# Mutating a nanobody against a BrnT family toxin

The target is a BrnT family toxin from Sphingomonadales.

Target sequence: MRYSYDEAKRARILQERGLDLADAERVFEGFYLSRADVKHSGEERRTITVGMLNDEVVVLVIWTPRDGERRIITMWKANEKERKRYHEQRDRSG

Starting nanobody, numbered sequentially rather than by an antibody scheme: QVQLQESGGGLVQPGGSLRLSCAASGSISSFNIMGWYRQVPGKERELVATITFRDSTLFADSARGRFTISRGNAKNTVYLQMNNLKPEDTAVYYCWSMRYYSSGPGTWGQGTQVTVSS

A model of the two together, with the target as the first chain:
Amino acid sequence: MRYSYDEAKRARILQERGLDLADAERVFEGFYLSRADVKHSGEERRTITVGMLNDEVVVLVIWTPRDGERRIITMWKANEKERKRYHEQRDRSG
Amino acid sequence: QVQLQESGGGLVQPGGSLRLSCAASGSISSFNIMGWYRQVPGKERELVATITFRDSTLFADSARGRFTISRGNAKNTVYLQMNNLKPEDTAVYYCWSMRYYSSGPGTWGQGTQVTVSS
Repeated sequence: MRYSYDEAKRARILQERGLDLADAERVFEGFYLSRADVKHSGEERRTITVGMLNDEVVVLVIWTPRDGERRIITMWKANEKERKRYHEQRDRSG
Repeated sequence: QVQLQESGGGLVQPGGSLRLSCAASGSISSFNIMGWYRQVPGKERELVATITFRDSTLFADSARGRFTISRGNAKNTVYLQMNNLKPEDTAVYYCWSMRYYSSGPGTWGQGTQVTVSS
């Protein structure tokens, strides 16, 4: 699977949130949950994926499929509610 | 509670090289991002290069191919090797650090002047 992102946004998210969009592919290597992004699904299909980076932090990744790749739009840390839901679902799956 | 100490700035002729160093001390996390920004008077600070604790690097277009960023054997030190320097690289260079997975502005060094002039 190929991954892409806007380099200027990568720099901004790294500086603002301490997260590297290049790491987003690692989220898909473990347990993850995906749903449609209803707020932004009008003209371009966006997906919200919840997963874990380095078994240390739960993040949300916003992305869209493009020509056999996942285009990463943004990423941020899950809030407490999202983190708890993620862990509950992961524990039930295993 | 992280302190950043820059060194290596100075005056150099066009085409020359400089190596900037930044040592972090205090409560620096092993999961850190370190890097370099620069500022020309009257302009905003701009990214030059960053390196994460996983050694993933990011370069501004102006630096790509001429600059490299690396960590020292002391895990809390980062180097910027600047080659083929041009007058437009003249700026104050600031070390910057942030804990990976955190939000907030991070920590800035005091800056070191790089002047590229004949």

All structures here are computed, and every effect on binding is a prediction from how a model rates the interface, not a measurement.

## 1. What does an acid do at position 56?

S56D changes a serine in the binder's CDR2 that hydrogen bonds to the target's R10 and D20.

Prediction: The mutant scores below the starting design, which remains the parent sequence. The model cannot place it on the target with confidence. Aspartate might suit R10, but it probably also brings a negative charge too close to D20.

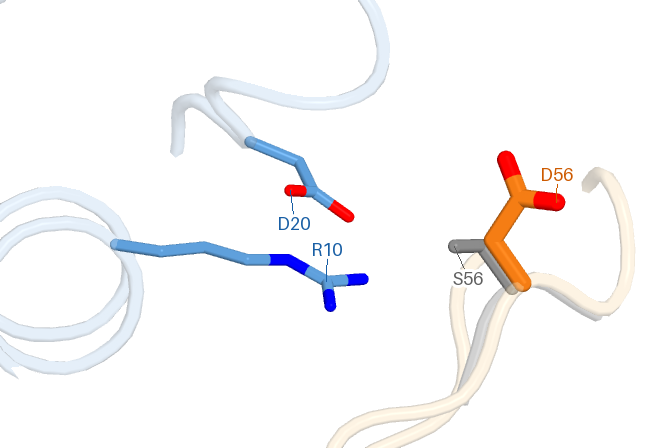
S56D beside target R10 and D20, with the old side chain gray, the new one orange and target residues blue, as in all the close-ups. The close-ups each come from a single predicted structure, whose polar contacts are dashed; some don't hold up in repeat predictions, and the text doesn't count them.

## 2. How do alanine and phenylalanine fare in CDR2?

S56A removes that same serine's hydroxyl, while L58F enlarges a binder leucine resting against target R10 and A11.

Prediction: This pair scores below the parent sequence, again without a reliable binding pose. Alanine cannot make the serine's hydrogen bonds, a plausible cost, but the two mutations cannot be judged separately.

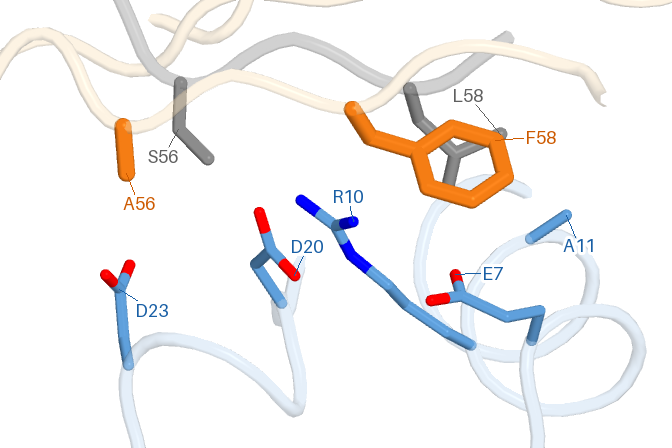
L58F and S56A with target E7, R10, A11, D20 and D23.

## 3. What happens when two side chains shrink?

T50A trims a CDR2 threonine that leans on target L14. Y100S replaces a CDR3 tyrosine that lies along target G18, L19 and D20, hydrogen bonding to D23 and the D20 backbone.

Prediction: The double mutant scores above the parent sequence, and both mutations carry forward. A50 only grazes L14, S100 only grazes G18, and binder Y101 loses its hydrogen bond to target N54. Losing contacts does not explain a gain, though less bulk may let the loops settle more comfortably.

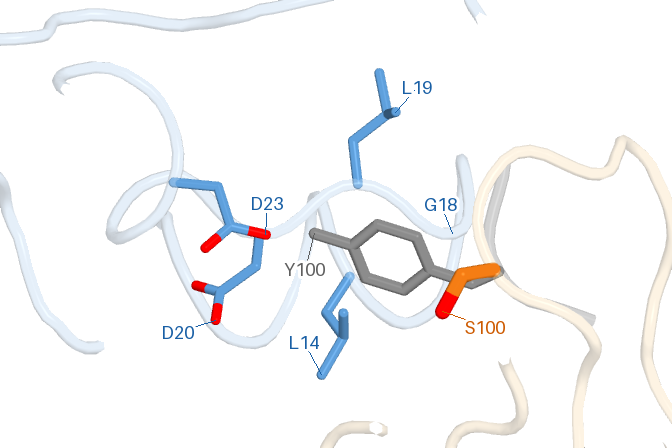
Y100S with target L14, G18, L19, D20 and D23.

## 4. What does glycine do at positions 50 and 102?

A50G and S102G strip two small binder side chains. A50 brushes target L14, and S102, in CDR3, lightly touches target R17, G18 and K77.

Prediction: The result is about level with the parent sequence, which stays. G50 has no consistent contact, G102 hydrogen bonds to K77 through its backbone, and binder F53 slips off target N54. Neither side chain seems essential, unless opposing effects cancel.

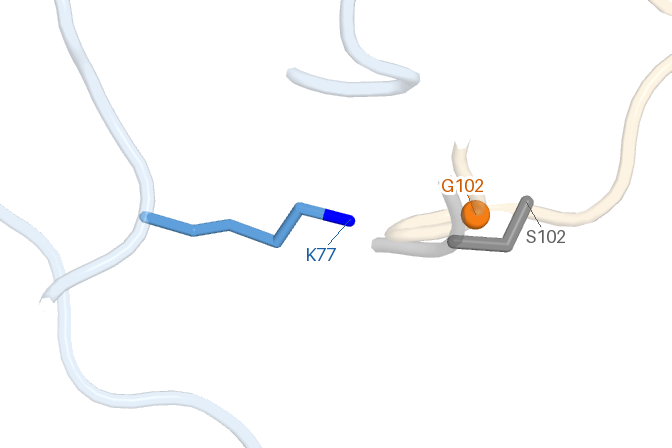
S102G beside target K77.

## 5. Does the charge at position 54 matter?

R54Q neutralizes a CDR2 arginine that forms a salt bridge with target D23 while lying against the like-charged target R26.

Prediction: Glutamine scores below arginine. Q54 makes only glancing contact with target D23, R26 and N54. Binder S102 gains a backbone hydrogen bond to G18, but binder R99 loses its salt bridge to target E56, and binder F53 and Y101 no longer rest on N54. The lost contacts probably outweigh any relief from repulsion by R26.

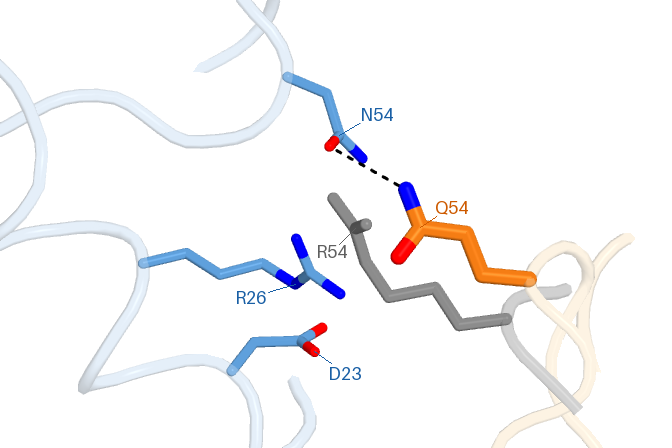
R54Q with target D23, R26 and N54.

## 6. What does the hydroxyl of Y101 contribute?

Y101F removes one oxygen from CDR3. The tyrosine nestles among target L19, L53, N54, E56 and V57, while its backbone hydrogen bonds to G18 and K77.

Prediction: The mutation scores below the parent sequence. F101 keeps the same contacts, so they do not explain the drop. Perhaps a polar tip suits a site edged by N54 and E56.

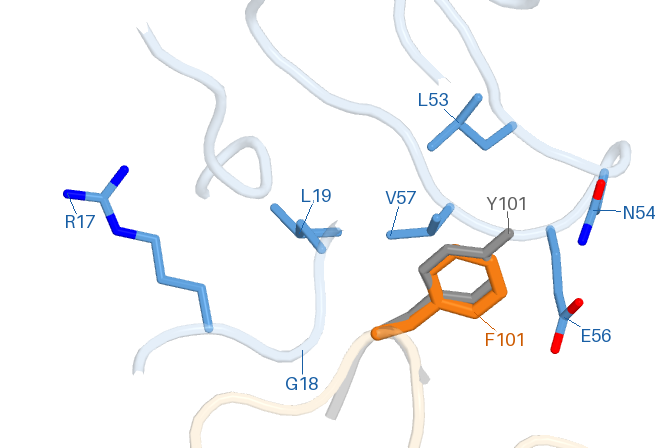
Y101F among target R17, G18, L19, L53, N54, E56 and V57.

## 7. How does leucine fare in CDR1?

F31L replaces a binder ring lying against target E56. I33L reshapes a side chain that touches target L14 and G18.

Prediction: The pair roughly ties with the parent sequence and is not kept. L31 skims target N54 and E56, and L33 holds on to L14 alone. Binder W96 leaves target Q15, while S102 gains a backbone hydrogen bond to K77. The ring at position 31 appears dispensable.

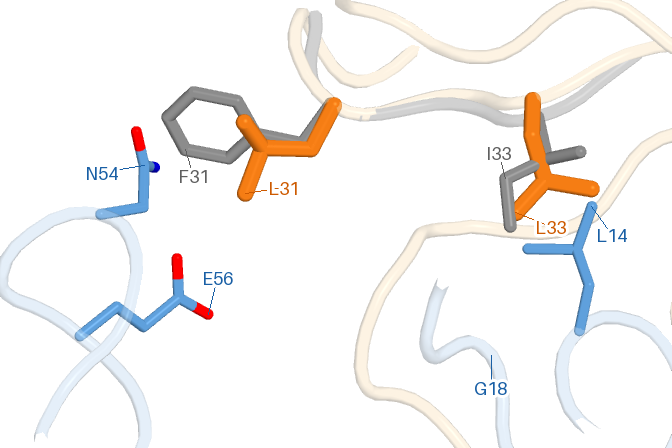
I33L and F31L with target L14, G18, N54 and E56.

## 8. Does position 101 need a ring?

Y101L puts a branched aliphatic side chain where the binder's tyrosine meets target L19, L53, N54, E56 and V57.

Prediction: Leucine lands far below the parent sequence, and the model finds no dependable pose. Hydrophobicity alone seems insufficient: leucine has neither the tyrosine's reach and flat face nor its hydroxyl.

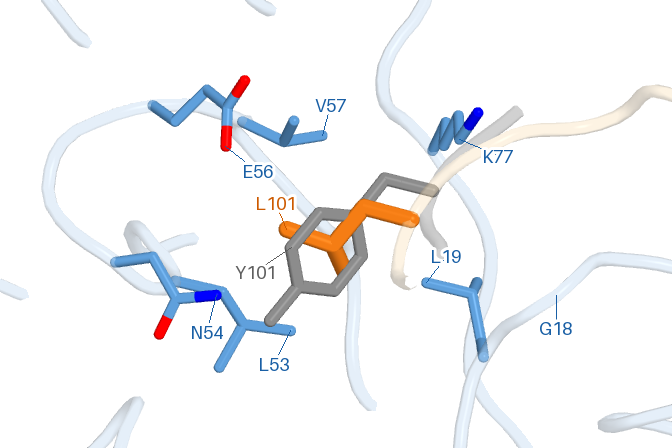
Y101L with target G18, L19, L53, N54, E56, V57 and K77.

## 9. How do histidine and threonine fare in CDR2?

R54H replaces the binder arginine that pairs with target D23 and lies against R26. S56T adds a methyl group to the serine that hydrogen bonds to target R10.

Prediction: Together they score below the parent sequence. H54 touches R26 and hydrogen bonds to target N54, but has no salt bridge to D23, and T56 barely reaches R10 and D20. Binder Y101 and S102 gain hydrogen bonds, while R99 loses its salt bridge to target E56. Either mutation could be responsible, since each gives up a polar contact.

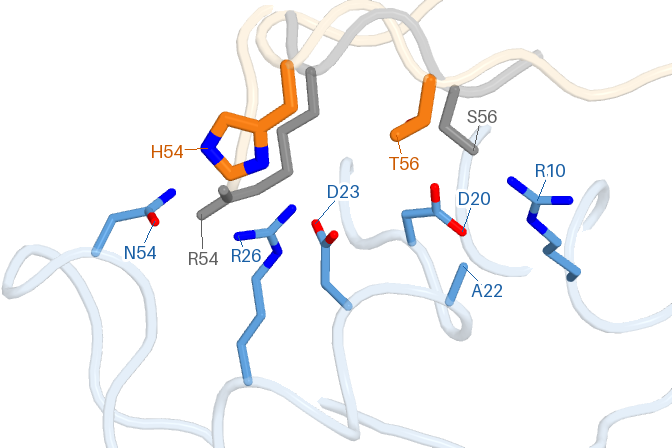
R54H and S56T with target R10, D20, A22, D23, R26 and N54.

## 10. What does a polar ring do at position 53?

F53H changes a CDR2 phenylalanine that rests on target N54.

Prediction: Histidine scores above phenylalanine and joins the parent sequence. H53 hydrogen bonds to target E56, and binder Y101 now hydrogen bonds to both N54 and E56. Binder R54 shifts onto target N54, and the salt bridges from R54 to D23 and from R99 to E56 disappear. This polar patch seems to prefer a hydrogen-bonding ring to an oily one.

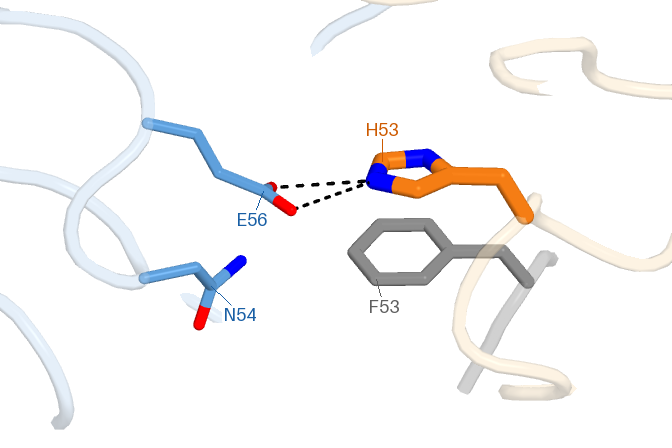
F53H beside target N54 and E56.

## 11. What do isoleucine at 58 and phenylalanine at 101 do together?

L58I alters the binder leucine against target R10 and A11. Y101F removes the hydroxyl that now hydrogen bonds to target N54 and E56.

Prediction: The score falls far below that of the parent sequence. I58 keeps its neighbors and adds target L14. F101 stays in the site without those hydrogen bonds, and binder F31 and H53 both lose E56. Given step 6, a disrupted network around E56 is the likelier cause, though L58I may contribute.

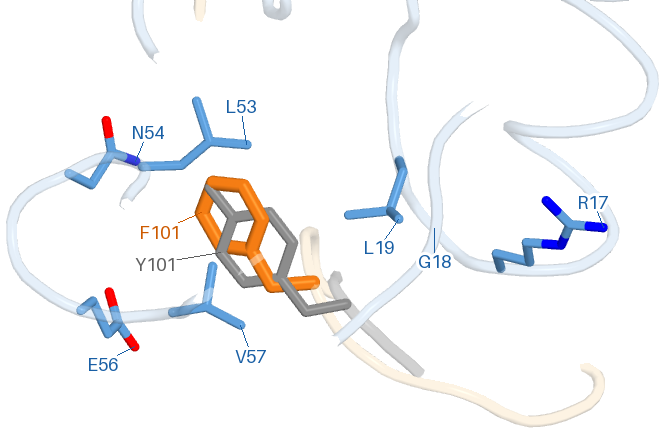
Y101F with target R17, G18, L19, L53, N54, E56 and V57.

## 12. What do arginine at 31 and asparagine at 103 bring?

F31R puts a positive charge where the CDR1 ring meets target E56. S103N changes a CDR3 serine in faint contact with target E16 and R17.

Prediction: This combination scores above the parent sequence, so both mutations are kept. R31 still lies against E56 and adds a salt bridge, while binder R54 gains a hydrogen bond to target N54. N103 remains peripheral. Charge pairing is the natural explanation, but neither mutation is tested alone.

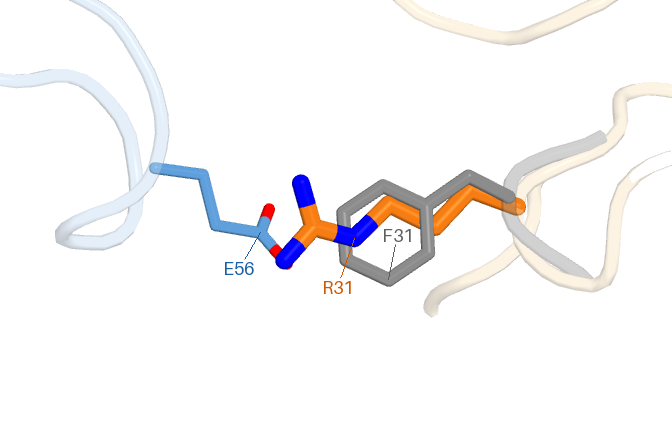
F31R beside target E56.

## 13. How do threonine and tryptophan fare in CDR3?

M98T shortens a binder methionine that lies on target Q15 and R17. Y101W enlarges the ring that hydrogen bonds to target N54 and E56.

Prediction: The mutant scores far below the parent sequence. T98 only brushes target L14. W101 occupies the tyrosine's site without its side-chain hydrogen bonds, and binder R31 and H53 lose their polar links to E56. This echoes step 11 and suggests the hydroxyl helps organize the patch, although losing the methionine may also hurt.

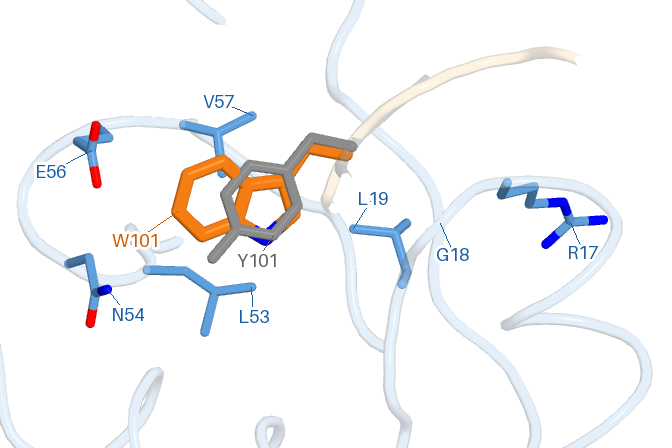
Y101W among target R17, G18, L19, L53, N54, E56 and V57.

## 14. What happens if position 50 reverts?

A50T restores the binder's original threonine in place of an alanine that grazes target L14.

Prediction: The score is essentially unchanged, and A50 stays. T50 also just grazes L14, while binder S56 regains a hydrogen bond to target D20. Position 50 seems indifferent among these small residues, which points to Y100S as the likely source of the gain in step 3.

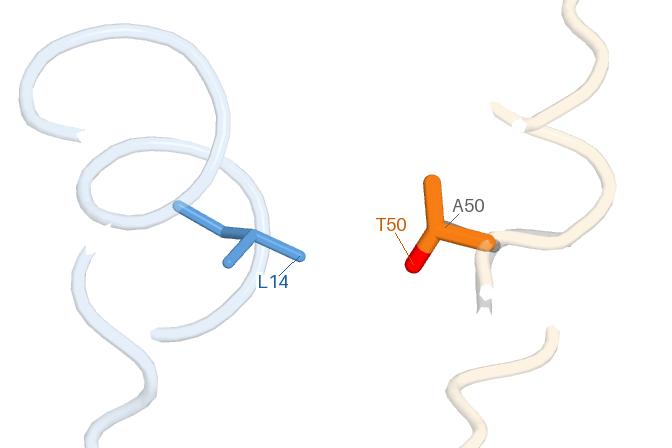
A50T beside target L14.

## 15. How does tryptophan fare at position 58?

L58W puts a large ring in place of the CDR2 leucine that contacts R10, A11 and L14 on a target helix.

Prediction: Tryptophan scores above leucine and enters the parent sequence. W58 covers R10 and A11 and hydrogen bonds to target E7, including its backbone. Binder L47 also comes to rest on target Q15. The indole probably suits this helix by combining a broad face with a hydrogen bond donor, which phenylalanine and isoleucine lack.

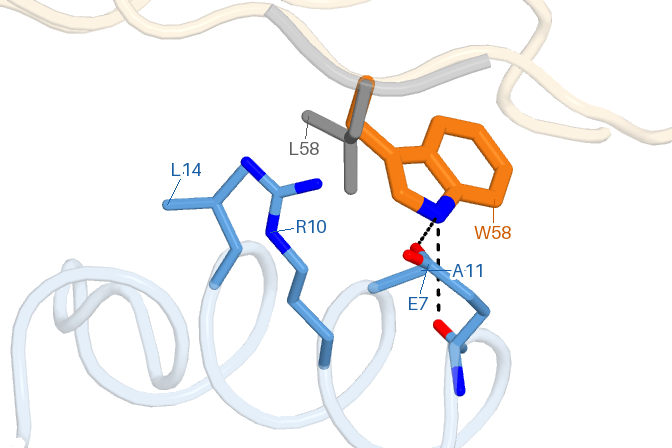
L58W with target E7, R10, A11 and L14.

## 16. What does aspartate do at position 101?

Y101D swaps in a short acid for the binder tyrosine that contacts target L19, L53 and V57 and hydrogen bonds to N54 and E56.

Prediction: The design drops far below the parent sequence, with no trustworthy pose. Aspartate would probably leave the hydrophobic residues uncovered and repel E56.

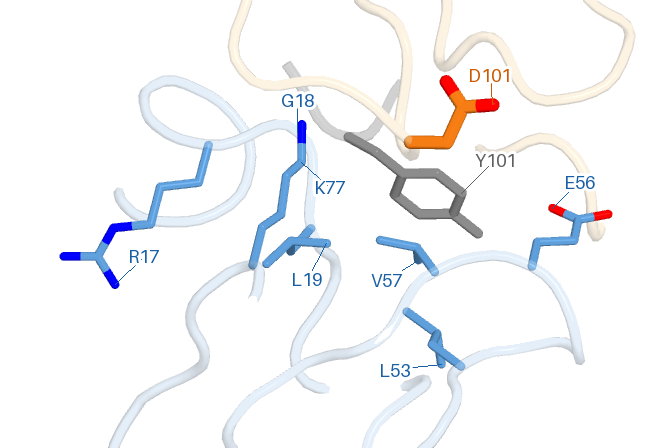
Y101D with target R17, G18, L19, L53, E56, V57 and K77.

## 17. What do hydrophobic residues do at 31 and 104?

R31L replaces the binder arginine paired with target E56. G104F adds a ring to a CDR3 glycine that forms a backbone hydrogen bond with target E16.

Prediction: These mutations score below the parent sequence. L31 hardly reaches E56, and F104 finds no stable contact. Binder H53 and M98 add contacts with target E56 and G18, respectively, but these apparently cannot offset the lost salt bridge and backbone bond. Either mutation may be the cause.

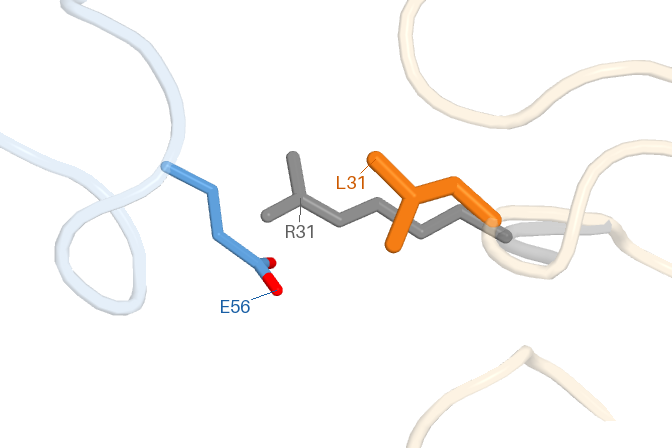
R31L beside target E56.

## 18. How does a pair of charges fare in CDR3?

Y101E replaces the binder tyrosine beside target L19, L53, E56 and V57. S102R lengthens its neighbor, whose backbone hydrogen bonds to target R17 and G18.

Prediction: Far below the parent sequence is where this pair scores, and its placement is uncertain. Glutamate probably fits as poorly as aspartate, and R102 may add repulsion from target R17 and K77.

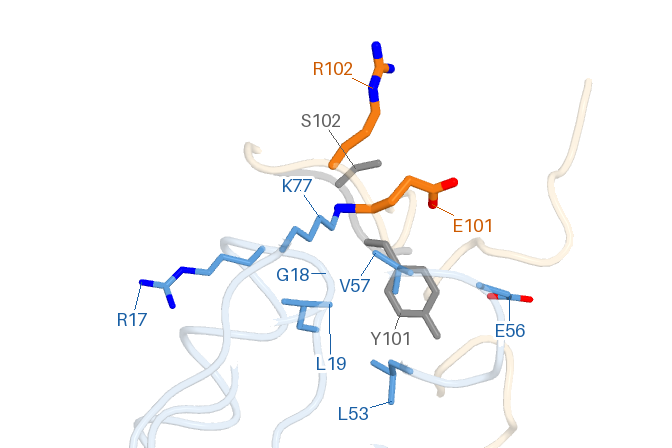
Y101E and S102R with target R17, G18, L19, L53, E56, V57 and K77.

## 19. What if an arginine moves from 54 to 100?

R54H replaces the binder arginine that now lies against target N54 and hydrogen bonds to it. S100R enlarges a CDR3 serine that lightly touches target G18.

Prediction: The pair scores far below the parent sequence. H54 only skims target D23 and N54. R100 forms a salt bridge with target E56, but binder R31 and H53 lose their bonds to it. The new arginine may displace better partners, though R54H could share the cost.

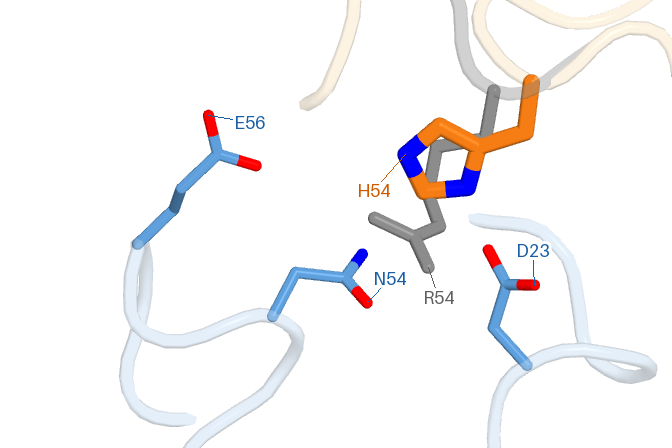
R54H with target D23, N54 and E56.

## The final design

The best design is the parent sequence from step 15, carrying F31R, T50A, F53H, L58W, Y100S and S103N. It scores far above the start, and its predicted interface is confident.

Final sequence: QVQLQESGGGLVQPGGSLRLSCAASGSISSRNIMGWYRQVPGKERELVAAITHRDSTWFADSARGRFTISRGNAKNTVYLQMNNLKPEDTAVYYCWSMRSYSNGPGTWGQGTQVTVSS

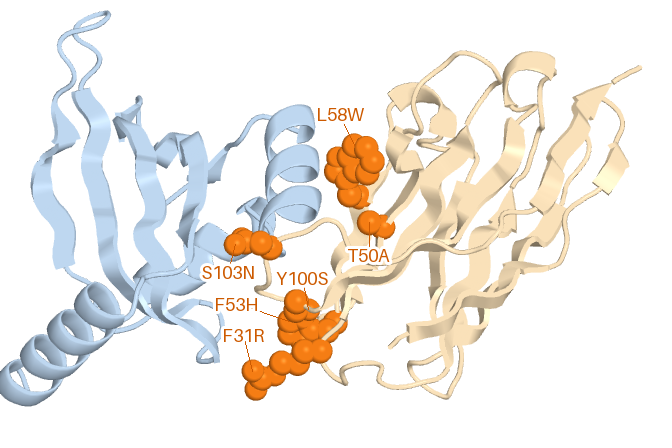
The whole final complex, with the target pale blue, the binder pale orange and side chains that differ from the start as orange spheres.

## What this target wants from a binder

Above all, the predictions favor tyrosine at binder position 101. Its ring meets target L19, L53 and V57, its hydroxyl bonds to N54 and E56, and its backbone holds G18 and K77. Every design that replaces it scores lower.

Around target N54 and E56, they favor polar and positive partners: histidine at binder position 53, arginine at 54 and probably arginine at 31.

Along the helix bearing target E7, R10 and A11, they favor tryptophan at binder position 58, with serine at 56 bridging to R10 and D20. Binder I33 covers target L14, while Y37, L47, W96 and M98 surround Q15, though their individual contributions are untested.

In CDR3, the predictions lean toward a small residue at 100, and toward keeping the backbone bonds from binder 102 and 104 to target E16, R17 and G18. Position 50 tolerates several small residues. What they disfavor is an acid at binder 56 or 101 and, more tentatively, bulk at 100 or 104 and any new contact that costs target E56 its existing partners.